# Reading a minibinder's interface with a DGC domain protein

The binder covers a surface of mixed character on its target, a DGC domain protein from Methanocella. A helix bearing hydrophobic and basic side chains runs beside a strand with a tryptophan, and loops connect that strand to the first helix and to a second, acidic one.

Target sequence: MGTNSSDGTIALLTCSSPSNAGRIAIRAAVTLLQFNPGRMEWAQLKQPIEDIEEVARSADKILIIDGCPTCCVEKKLGEMGMKADGHVIVTDLLGITKSMADIKGEEVRKVIEAIDRL

Starting binder, 84 residues: SKLARLRRSVESLEKEEKVKEDPRLREAVEQARKVIEEKGEKFTDEEFSLLSYKLQELLVDPDPAIQQEVADQIIALASRLASQ

Predicted complex (target, then binder):
């Protein structure tokens, strides 16, 4: 686990795309939040900007899961004058193409493992 | 504030066509609003985190089966929080 209970909170920022890459990011985030209650906060790009900023600003560490190399989450964070401490791009990590294909548990697990190493 | 974020999450869901059209999703959002206003600042960080991410999951996940499951989880969570 990439955190411990005494270090404060982690902001996990993800895209909100309905594509395979976006759904993988969303499922990875939900799994990570489920195992880290009170230590992780989640914001995603469908939220109002003030909520995204509040989550990012209140955390001790910012981790990004972008679906594709367009890196919309990273760009949004940059618009707020902030940088991530770790960044995963789903399509690059998995060697897959963004599409509307069904997602696999293995894909989600690999993203979770990548976030855990950060 | 965390409470303001929960309120905005509920407001966003109340505007969603999927919520307006599905009684189970409507019930989940209504129960979430109720417990948010009843507990107010009494949410622990863990309770806030649990409710917050379930609301976000309901908002963004496109799979109707997942939406039904998450709605049930929100109702159960809201009921548990209201009884404390």
């Amino acid at each position: 686990m990439g955190t411990n209970s005494s270090d404060g909170t982690i902001a996990l920022l993800t895209c909100s795309s309905p594509s395979n890459a976006g759904r993988i990011a969303i499922r990875a985030a939900v799994t990570l939040l489920q195992f880290n209650p009170g230590r992780m906060e989640w914001a995603q790009l469908k939220q109002p900007i003030e909520d995204i900023e509040e989550v990012a600003r209140s955390a001790d560490k910012i981790l990004i899961i972008d679906g594709c190399p367009t890196c919309c989450v990273e760009k949004k964070l940059g618009e707020m004058g902030m940088k991530a401490d770790g960044h995963v791009i789903v399509t690059d990590l998995l060697g897959i193409t963004k599409s509307m294909a069904d997602i696999k548990g293995e894909e989600v697990r690999k993203v979770i493992e990548a976030i855990d190493r950060l | 504030s965390k409470l303001a974020r929960l309120r905005r999450s509920v407001e966003s869901l109340e505007k969603e066509e999927k919520v307006k059209e599905d009684p189970r999703l409507r019930e989940a959002v209504e129960q979430a609003r109720k417990v948010i206003e009843e507990k107010g600042e009494k949410f622990t960080d863990e309770e806030f985190s649990l409710l917050s991410y379930k609301l976000q999951e309901l908002l963004v996940d496109p799979d109707p089966a997942i939406q039904q499951e998450v709605a049930d989880q929100i109702i159960a969570l809201a009921s548990r929080l209201a009884s404390q």

Binder helix 4 lies across target V30, L33 and W42, while binder helix 1 faces target E50, D51 and E54. All structures and all shifts in binding described here are computational predictions, unchecked by experiment. Each mutant is built on and compared with the baseline, the best design so far. Mutations always refer to the binder.

## S12L+Y53M

Binder S12 makes no lasting target contact, and Y53 rests against target V30, L33 and W42. What happens with leucine at the first site and methionine at the second?

Result: The pair is computed to be favorable and becomes the baseline. L12 reaches target P48, while M53 keeps tyrosine's partners and adds target Q34. A new nonpolar contact and a more flexible fit could both help, but their contributions cannot be separated.

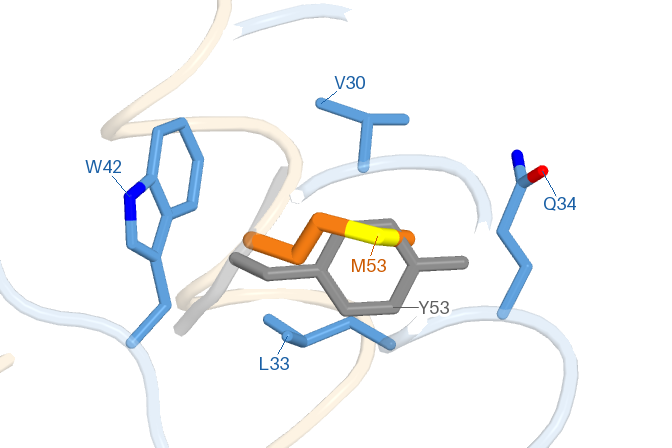
Y53M beside target V30, L33, Q34 and W42, with the old side chain gray, the new one orange and target residues blue. Dashes in these pictures mark polar contacts in a single prediction; the text follows the consensus of the predictions, so the two can differ.

## L12I+S49Y

Binder L12 touches target P48, and S49 only grazes target G38 and M40. How do a leucine isomer and a large ring fare?

Result: Predicted binding is about the same, so the baseline stays. I12 still meets P48. Y49 lies against target L33 and P37 and hydrogen-bonds to the backbone of L33 and N36. Binder E16, however, loses its salt bridge with target K46, which may offset the gains.

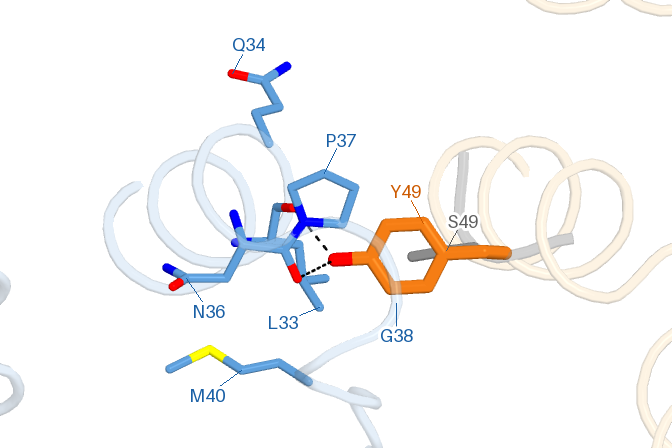
S49Y with target L33, N36, P37 and neighbors.

## R8Y+K54L

Binder R8 lies against target E50 and D51, forming a salt bridge with D51, and K54 brushes target Q34. What follows when both positive charges go?

Result: By the model, this mutant is far less likely to bind. It finds no reliable pose, so its contacts are unknown. Losing arginine beside an acidic patch is a plausible cause, though K54L may contribute.

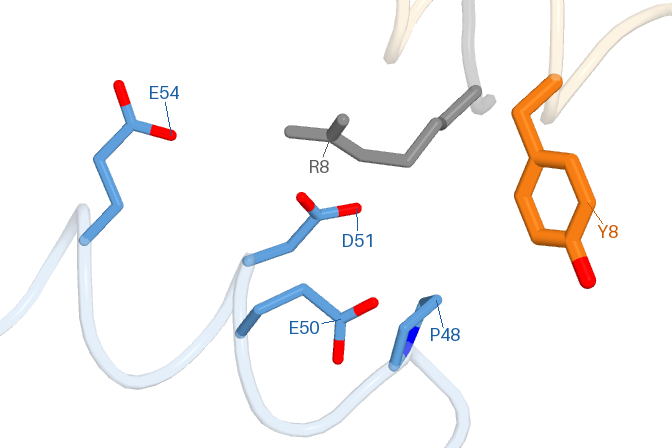
R8Y with target P48, E50, D51 and E54.

## R8Y+V60N

Binder R8 pairs with target D51, while V60 nestles among target S16, I26, W42, Q44 and K46. How does the interface take tyrosine and asparagine here?

Result: The combination is computed to be strongly unfavorable, and the binder cannot be placed with confidence. Asparagine would put a polar amide in a partly hydrophobic pocket, but R8Y accompanies it, so neither can be blamed alone.

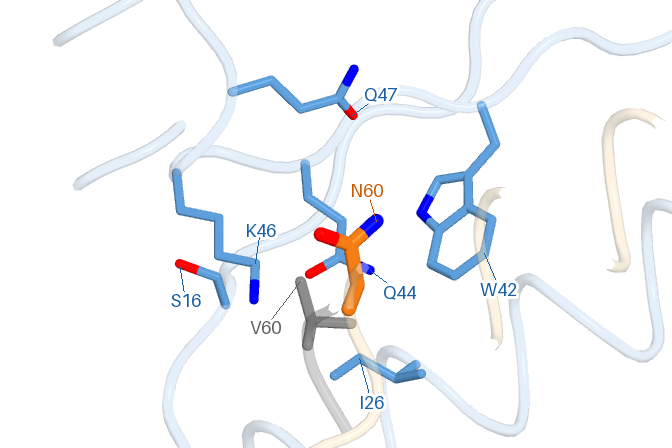
V60N with target S16, I26, W42, Q44, K46 and Q47.

## E57H

Binder E57 forms a salt bridge with target R27 and touches V30. What does trading its carboxylate for histidine do?

Result: The mutant is more likely to bind, by the model, and becomes the baseline. H57 keeps V30, although the salt bridge goes and binder I66 also leaves R27. Further back along helix 4, binder F48 meets target E41, and S49 gains target P37 and a hydrogen bond to the G38 backbone. The helix may be settling into a fit worth more than the ion pair.

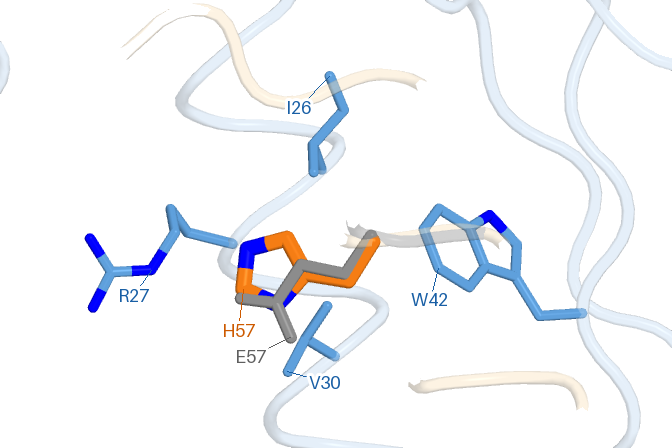
E57H with target I26, R27, V30 and W42.

## R5N+L59K

Binder R5 forms salt bridges with target E41 and E54 and lies against D51 and V55. Binder L59 rests on target K46. What comes of shortening the first and charging the second?

Result: The model makes binding far less likely. N5 merely skims E54, K59 has no steady partner, and binder F48, S49 and Q56 lose interactions too. Asparagine lacks arginine's reach and charge, and K59 may repel target K46, so either could be responsible.

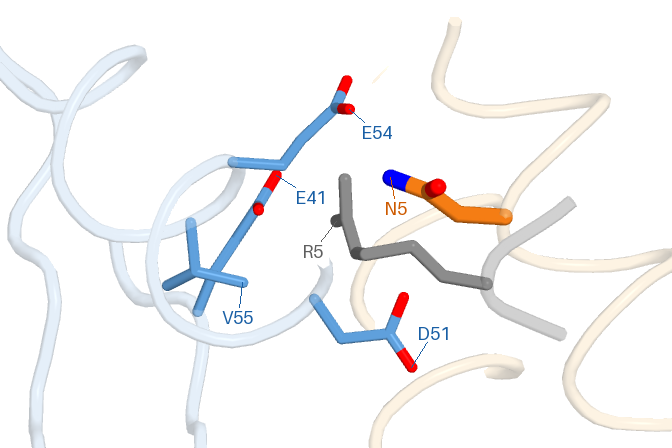
R5N with target E41, D51, E54 and V55.

## A4G+F48Y

Binder A4 has no regular target partner, and F48 touches target E41. Does removing a methyl from one and adding a hydroxyl to the other matter?

Result: The pair is computed to be neutral and is not kept. G4 stays out of contact, and Y48 adds a hydrogen bond to E41. That bond may do little more than replace one with water.

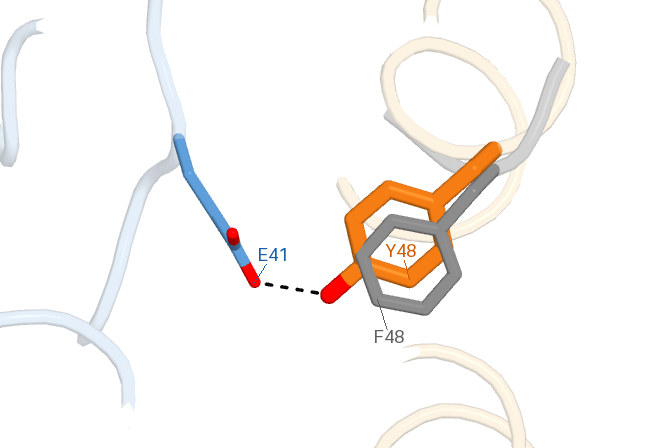
F48Y with target E41.

## R5Y

Binder R5 spans target E41 and E54 while touching D51 and V55. How does a large but uncharged side chain compare?

Result: Tyrosine is computed to be unfavorable. It keeps D51 and V55 and hydrogen-bonds to target Q47 and the W42 backbone, but both salt bridges vanish. Amid smaller rearrangements, binder V60 loses target K46. With no second mutation involved, this suggests that position 5 needs its positive charge as well as reach.

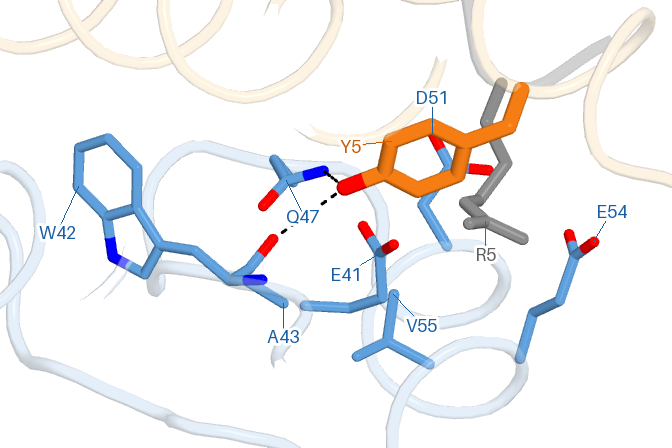
R5Y with target E41, W42, Q47, D51, E54, V55 and nearby A43.

## E46V

Binder E46 leans on target P37. What changes with a small hydrophobic residue there?

Result: The model sees essentially no change in binding, and the baseline stands. V46 also touches P37, so that contact seems indifferent to charge. Elsewhere, target E41 gains a salt bridge with binder K2 and loses binder F48.

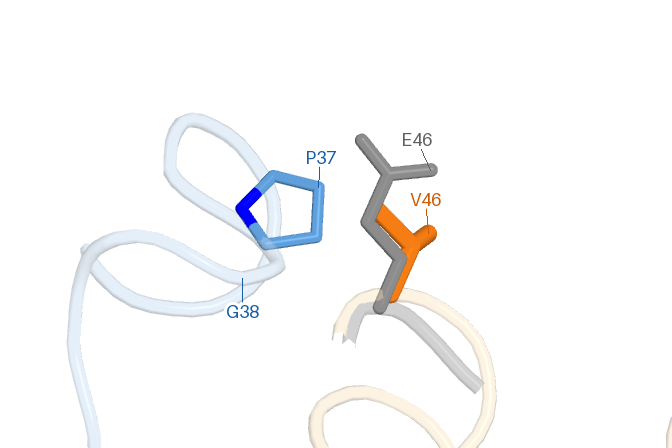
E46V with target P37 and G38.

## L12Y+E16W

In this baseline, binder L12 only grazes target K46 and P48, and E16 forms a salt bridge with K46. How does this loop receive two aromatic rings?

Result: This mutant is less likely to bind, by the model. Y12 settles against P48, but W16 finds no lasting partner. Binder R8, Q56 and H57 gain interactions without rescuing it. The lost salt bridge or the added bulk may be the cost.

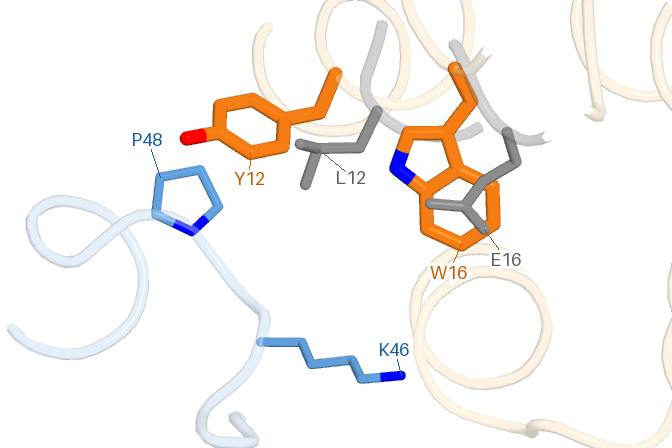
L12Y+E16W with target K46 and P48.

## R33K+M53R

Binder R33 sits away from the interface, whereas M53 touches target V30, L33, Q34 and W42. What do lysine and arginine do in their places?

Result: Together they are computed to be unfavorable. K33 remains out of contact, and R53 retains only L33 and W42. Binder F48 and S49 lose interactions as well. A charge on this hydrophobic patch is the likelier culprit.

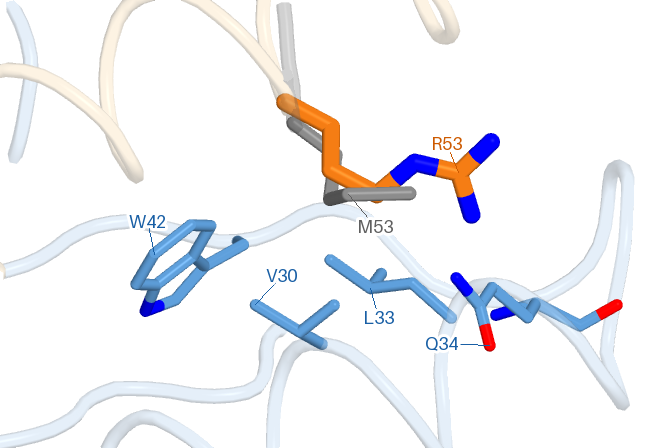
M53R with target V30, L33, Q34 and W42.

## F48Y

Binder F48 lies against target E41. What does the extra hydroxyl do without A4G?

Result: On its own it is computed to be neutral, and phenylalanine stays. Y48 again hydrogen-bonds to E41, while binder S49 loses its bond to the target G38 backbone. An added hydrogen bond need not improve a design.

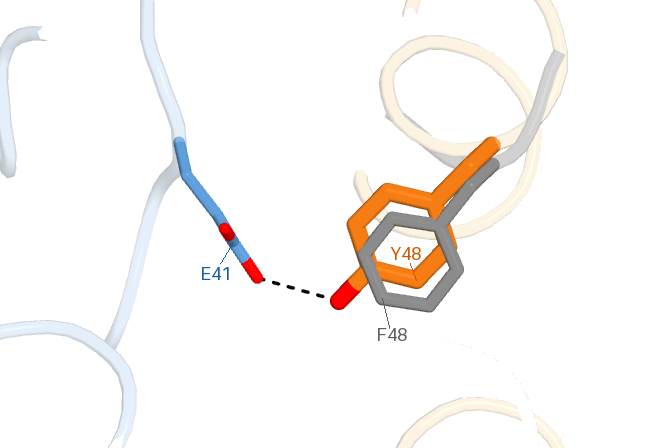
F48Y with target E41.

## S1N+V60H

Binder S1 makes a backbone hydrogen bond with target E54, and V60 fills the pocket beside target I26 and W42. How do larger polar residues fare at both sites?

Result: The computed effect is strongly unfavorable. N1 preserves the backbone bond, but H60 keeps only target Q44, and binder Q56 loses its hydrogen bond to that residue. The contacts point toward position 60. Taken with V60N, this suggests a pocket suited to a compact nonpolar side chain, though neither mutation is tested alone.

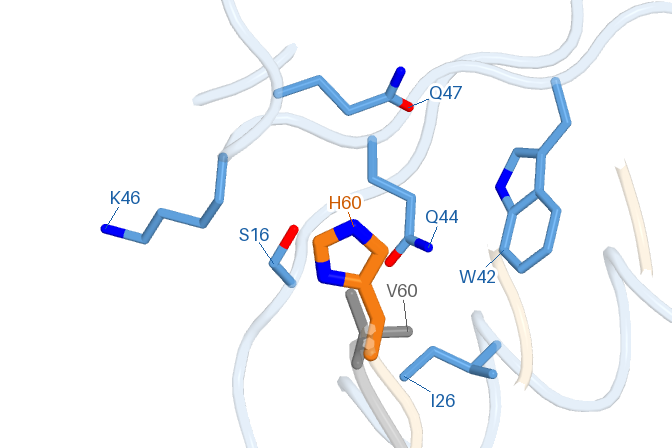
V60H with target S16, I26, W42, Q44, K46 and Q47.

## R8Y+S49L

Binder R8 here forms salt bridges with target E50 and D51. Binder S49 touches target P37 and hydrogen-bonds to the backbone of G38 and M40. What if tyrosine and leucine replace them?

Result: Binding is far less likely, by the model, and no trustworthy pose emerges. Leucine cannot make serine's side-chain hydrogen bonds. Still, every mutant carrying R8Y has lost its pose, whatever the companion mutation, which makes the missing arginine the leading suspect.

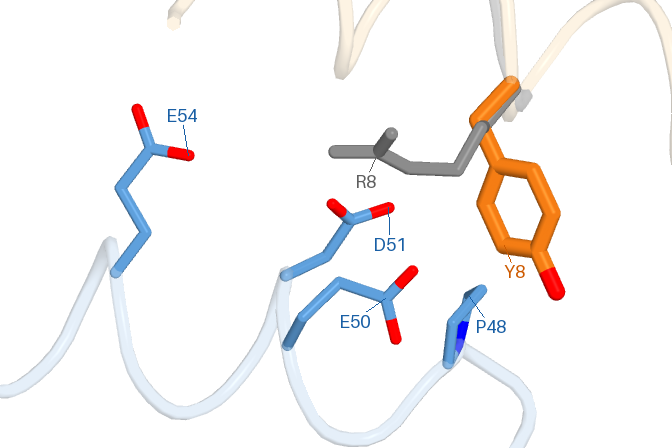
R8Y, with the mutant laid onto the earlier design's pose, beside target P48, E50, D51 and E54.

## K2H+H57L

Binder K2 brushes target E54, and H57 rests against target V30. What is the effect of histidine at the first site and leucine at the second?

Result: The pair is computed to be unfavorable. H2 only skims target E41 and E54, and L57 keeps V30. Binder R5 loses target V55, F48 loses E41, and S49 loses P37. Less positive charge or a shifted helix 4 might be responsible, but the contacts do not settle it.

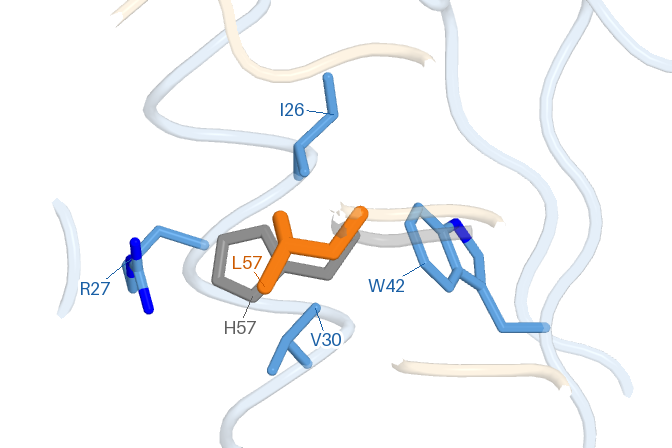
H57L with target I26, R27, V30 and W42.

## M53R

Binder M53 covers target V30, L33, Q34 and W42. How does arginine fare without R33K?

Result: It is less likely to bind, by the model. R53 now holds only L33 and Q34. Binder Q56 gains a hydrogen bond to target Q47, but F48 and S49 again lose interactions. Arginine alone is enough for a predicted setback, probably because its charged tip suits this patch poorly.

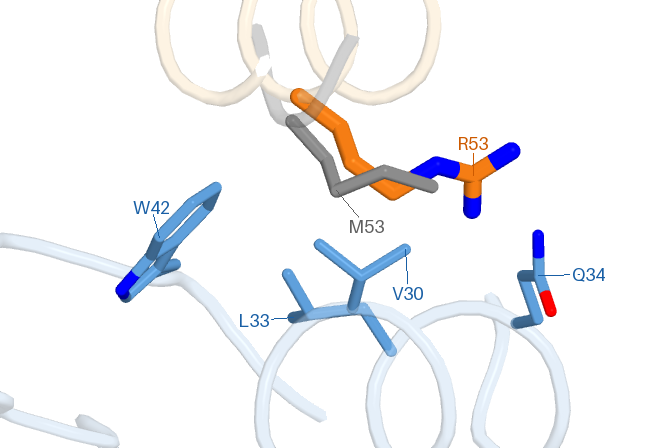
M53R with target V30, L33, Q34 and W42.

## Q73E

Binder Q73, in helix 5, has no steady contact with the target. Does a negative charge there register?

Result: The mutation is computed to be neutral and is left behind. E73 also stays out of contact, presumably too distant to matter.

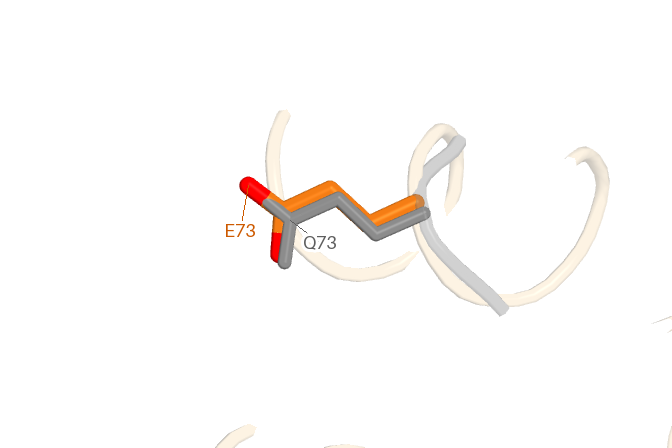
Q73E, with no target residue close enough to be drawn.

## K2R+S9T

Binder K2 lightly touches target E54, and S9 has no regular partner. What comes of two conservative substitutions in helix 1?

Result: The mutant is computed to be favorable and becomes the baseline. R2 still only grazes E54, but T9 hydrogen-bonds to target Q47, which binder L12 now touches too. Binder F48 loses target E41. Closer engagement of Q47 may explain the gain, although neither mutation is isolated.

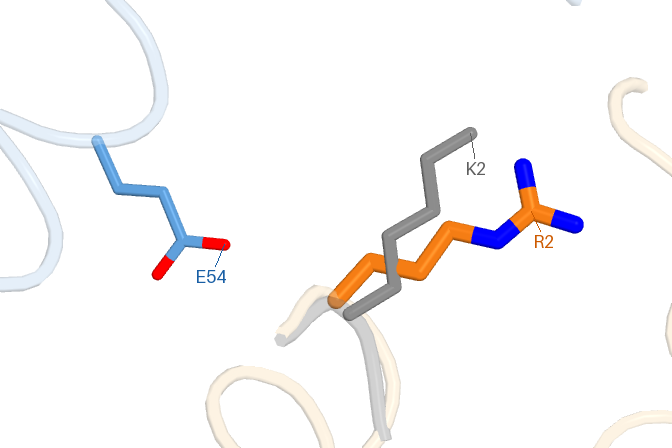
K2R with target E54.

## The final design

The best design overall carries K2R+S9T+S12L+Y53M+E57H. By the model, it is far more likely to bind than the starting binder, and its interface is predicted with confidence.

Final sequence: SRLARLRRTVELLEKEEKVKEDPRLREAVEQARKVIEEKGEKFTDEEFSLLSMKLQHLLVDPDPAIQQEVADQIIALASRLASQ

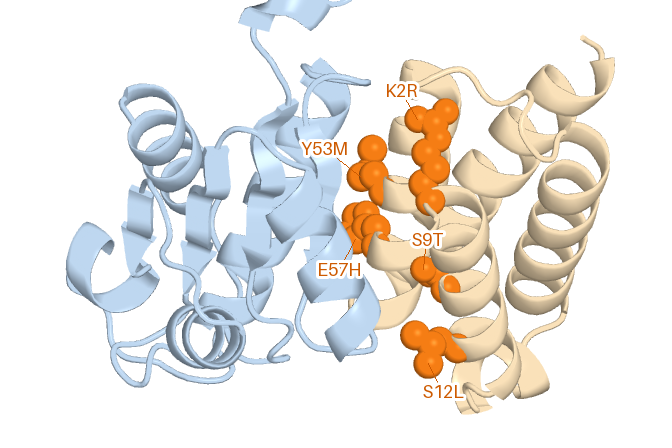
The final complex, with the target pale blue, the binder pale orange and side chains that differ from the start as orange spheres.

## What this target wants

The predictions favor arginines on binder helix 1 facing the target's acids: R5 for E41 and E54, and R8 for D51. The case for R5 includes a single mutation, while that for R8 rests on paired ones. Nearby, binder T9 and L12 supply a hydroxyl and a nonpolar surface for target Q47.

On helix 4, they favor an uncharged, hydrophobic residue such as methionine at binder position 53, over target V30, L33 and W42, and a compact valine at 60, beside target I26 and W42. Histidine is preferred to glutamate at binder position 57, even at the price of a salt bridge. Binder S49 and Q56 add hydrogen bonds along the target's strand and adjoining loop, and L59 covers target K46. Binder positions 46, 48 and 73 tolerate the substitutions tried.

The predictions argue against removing the positive charge at binder positions 5 or 8, putting arginine at 53, or placing polar side chains at 60. New contacts elsewhere do not make up for those changes in any mutant tried.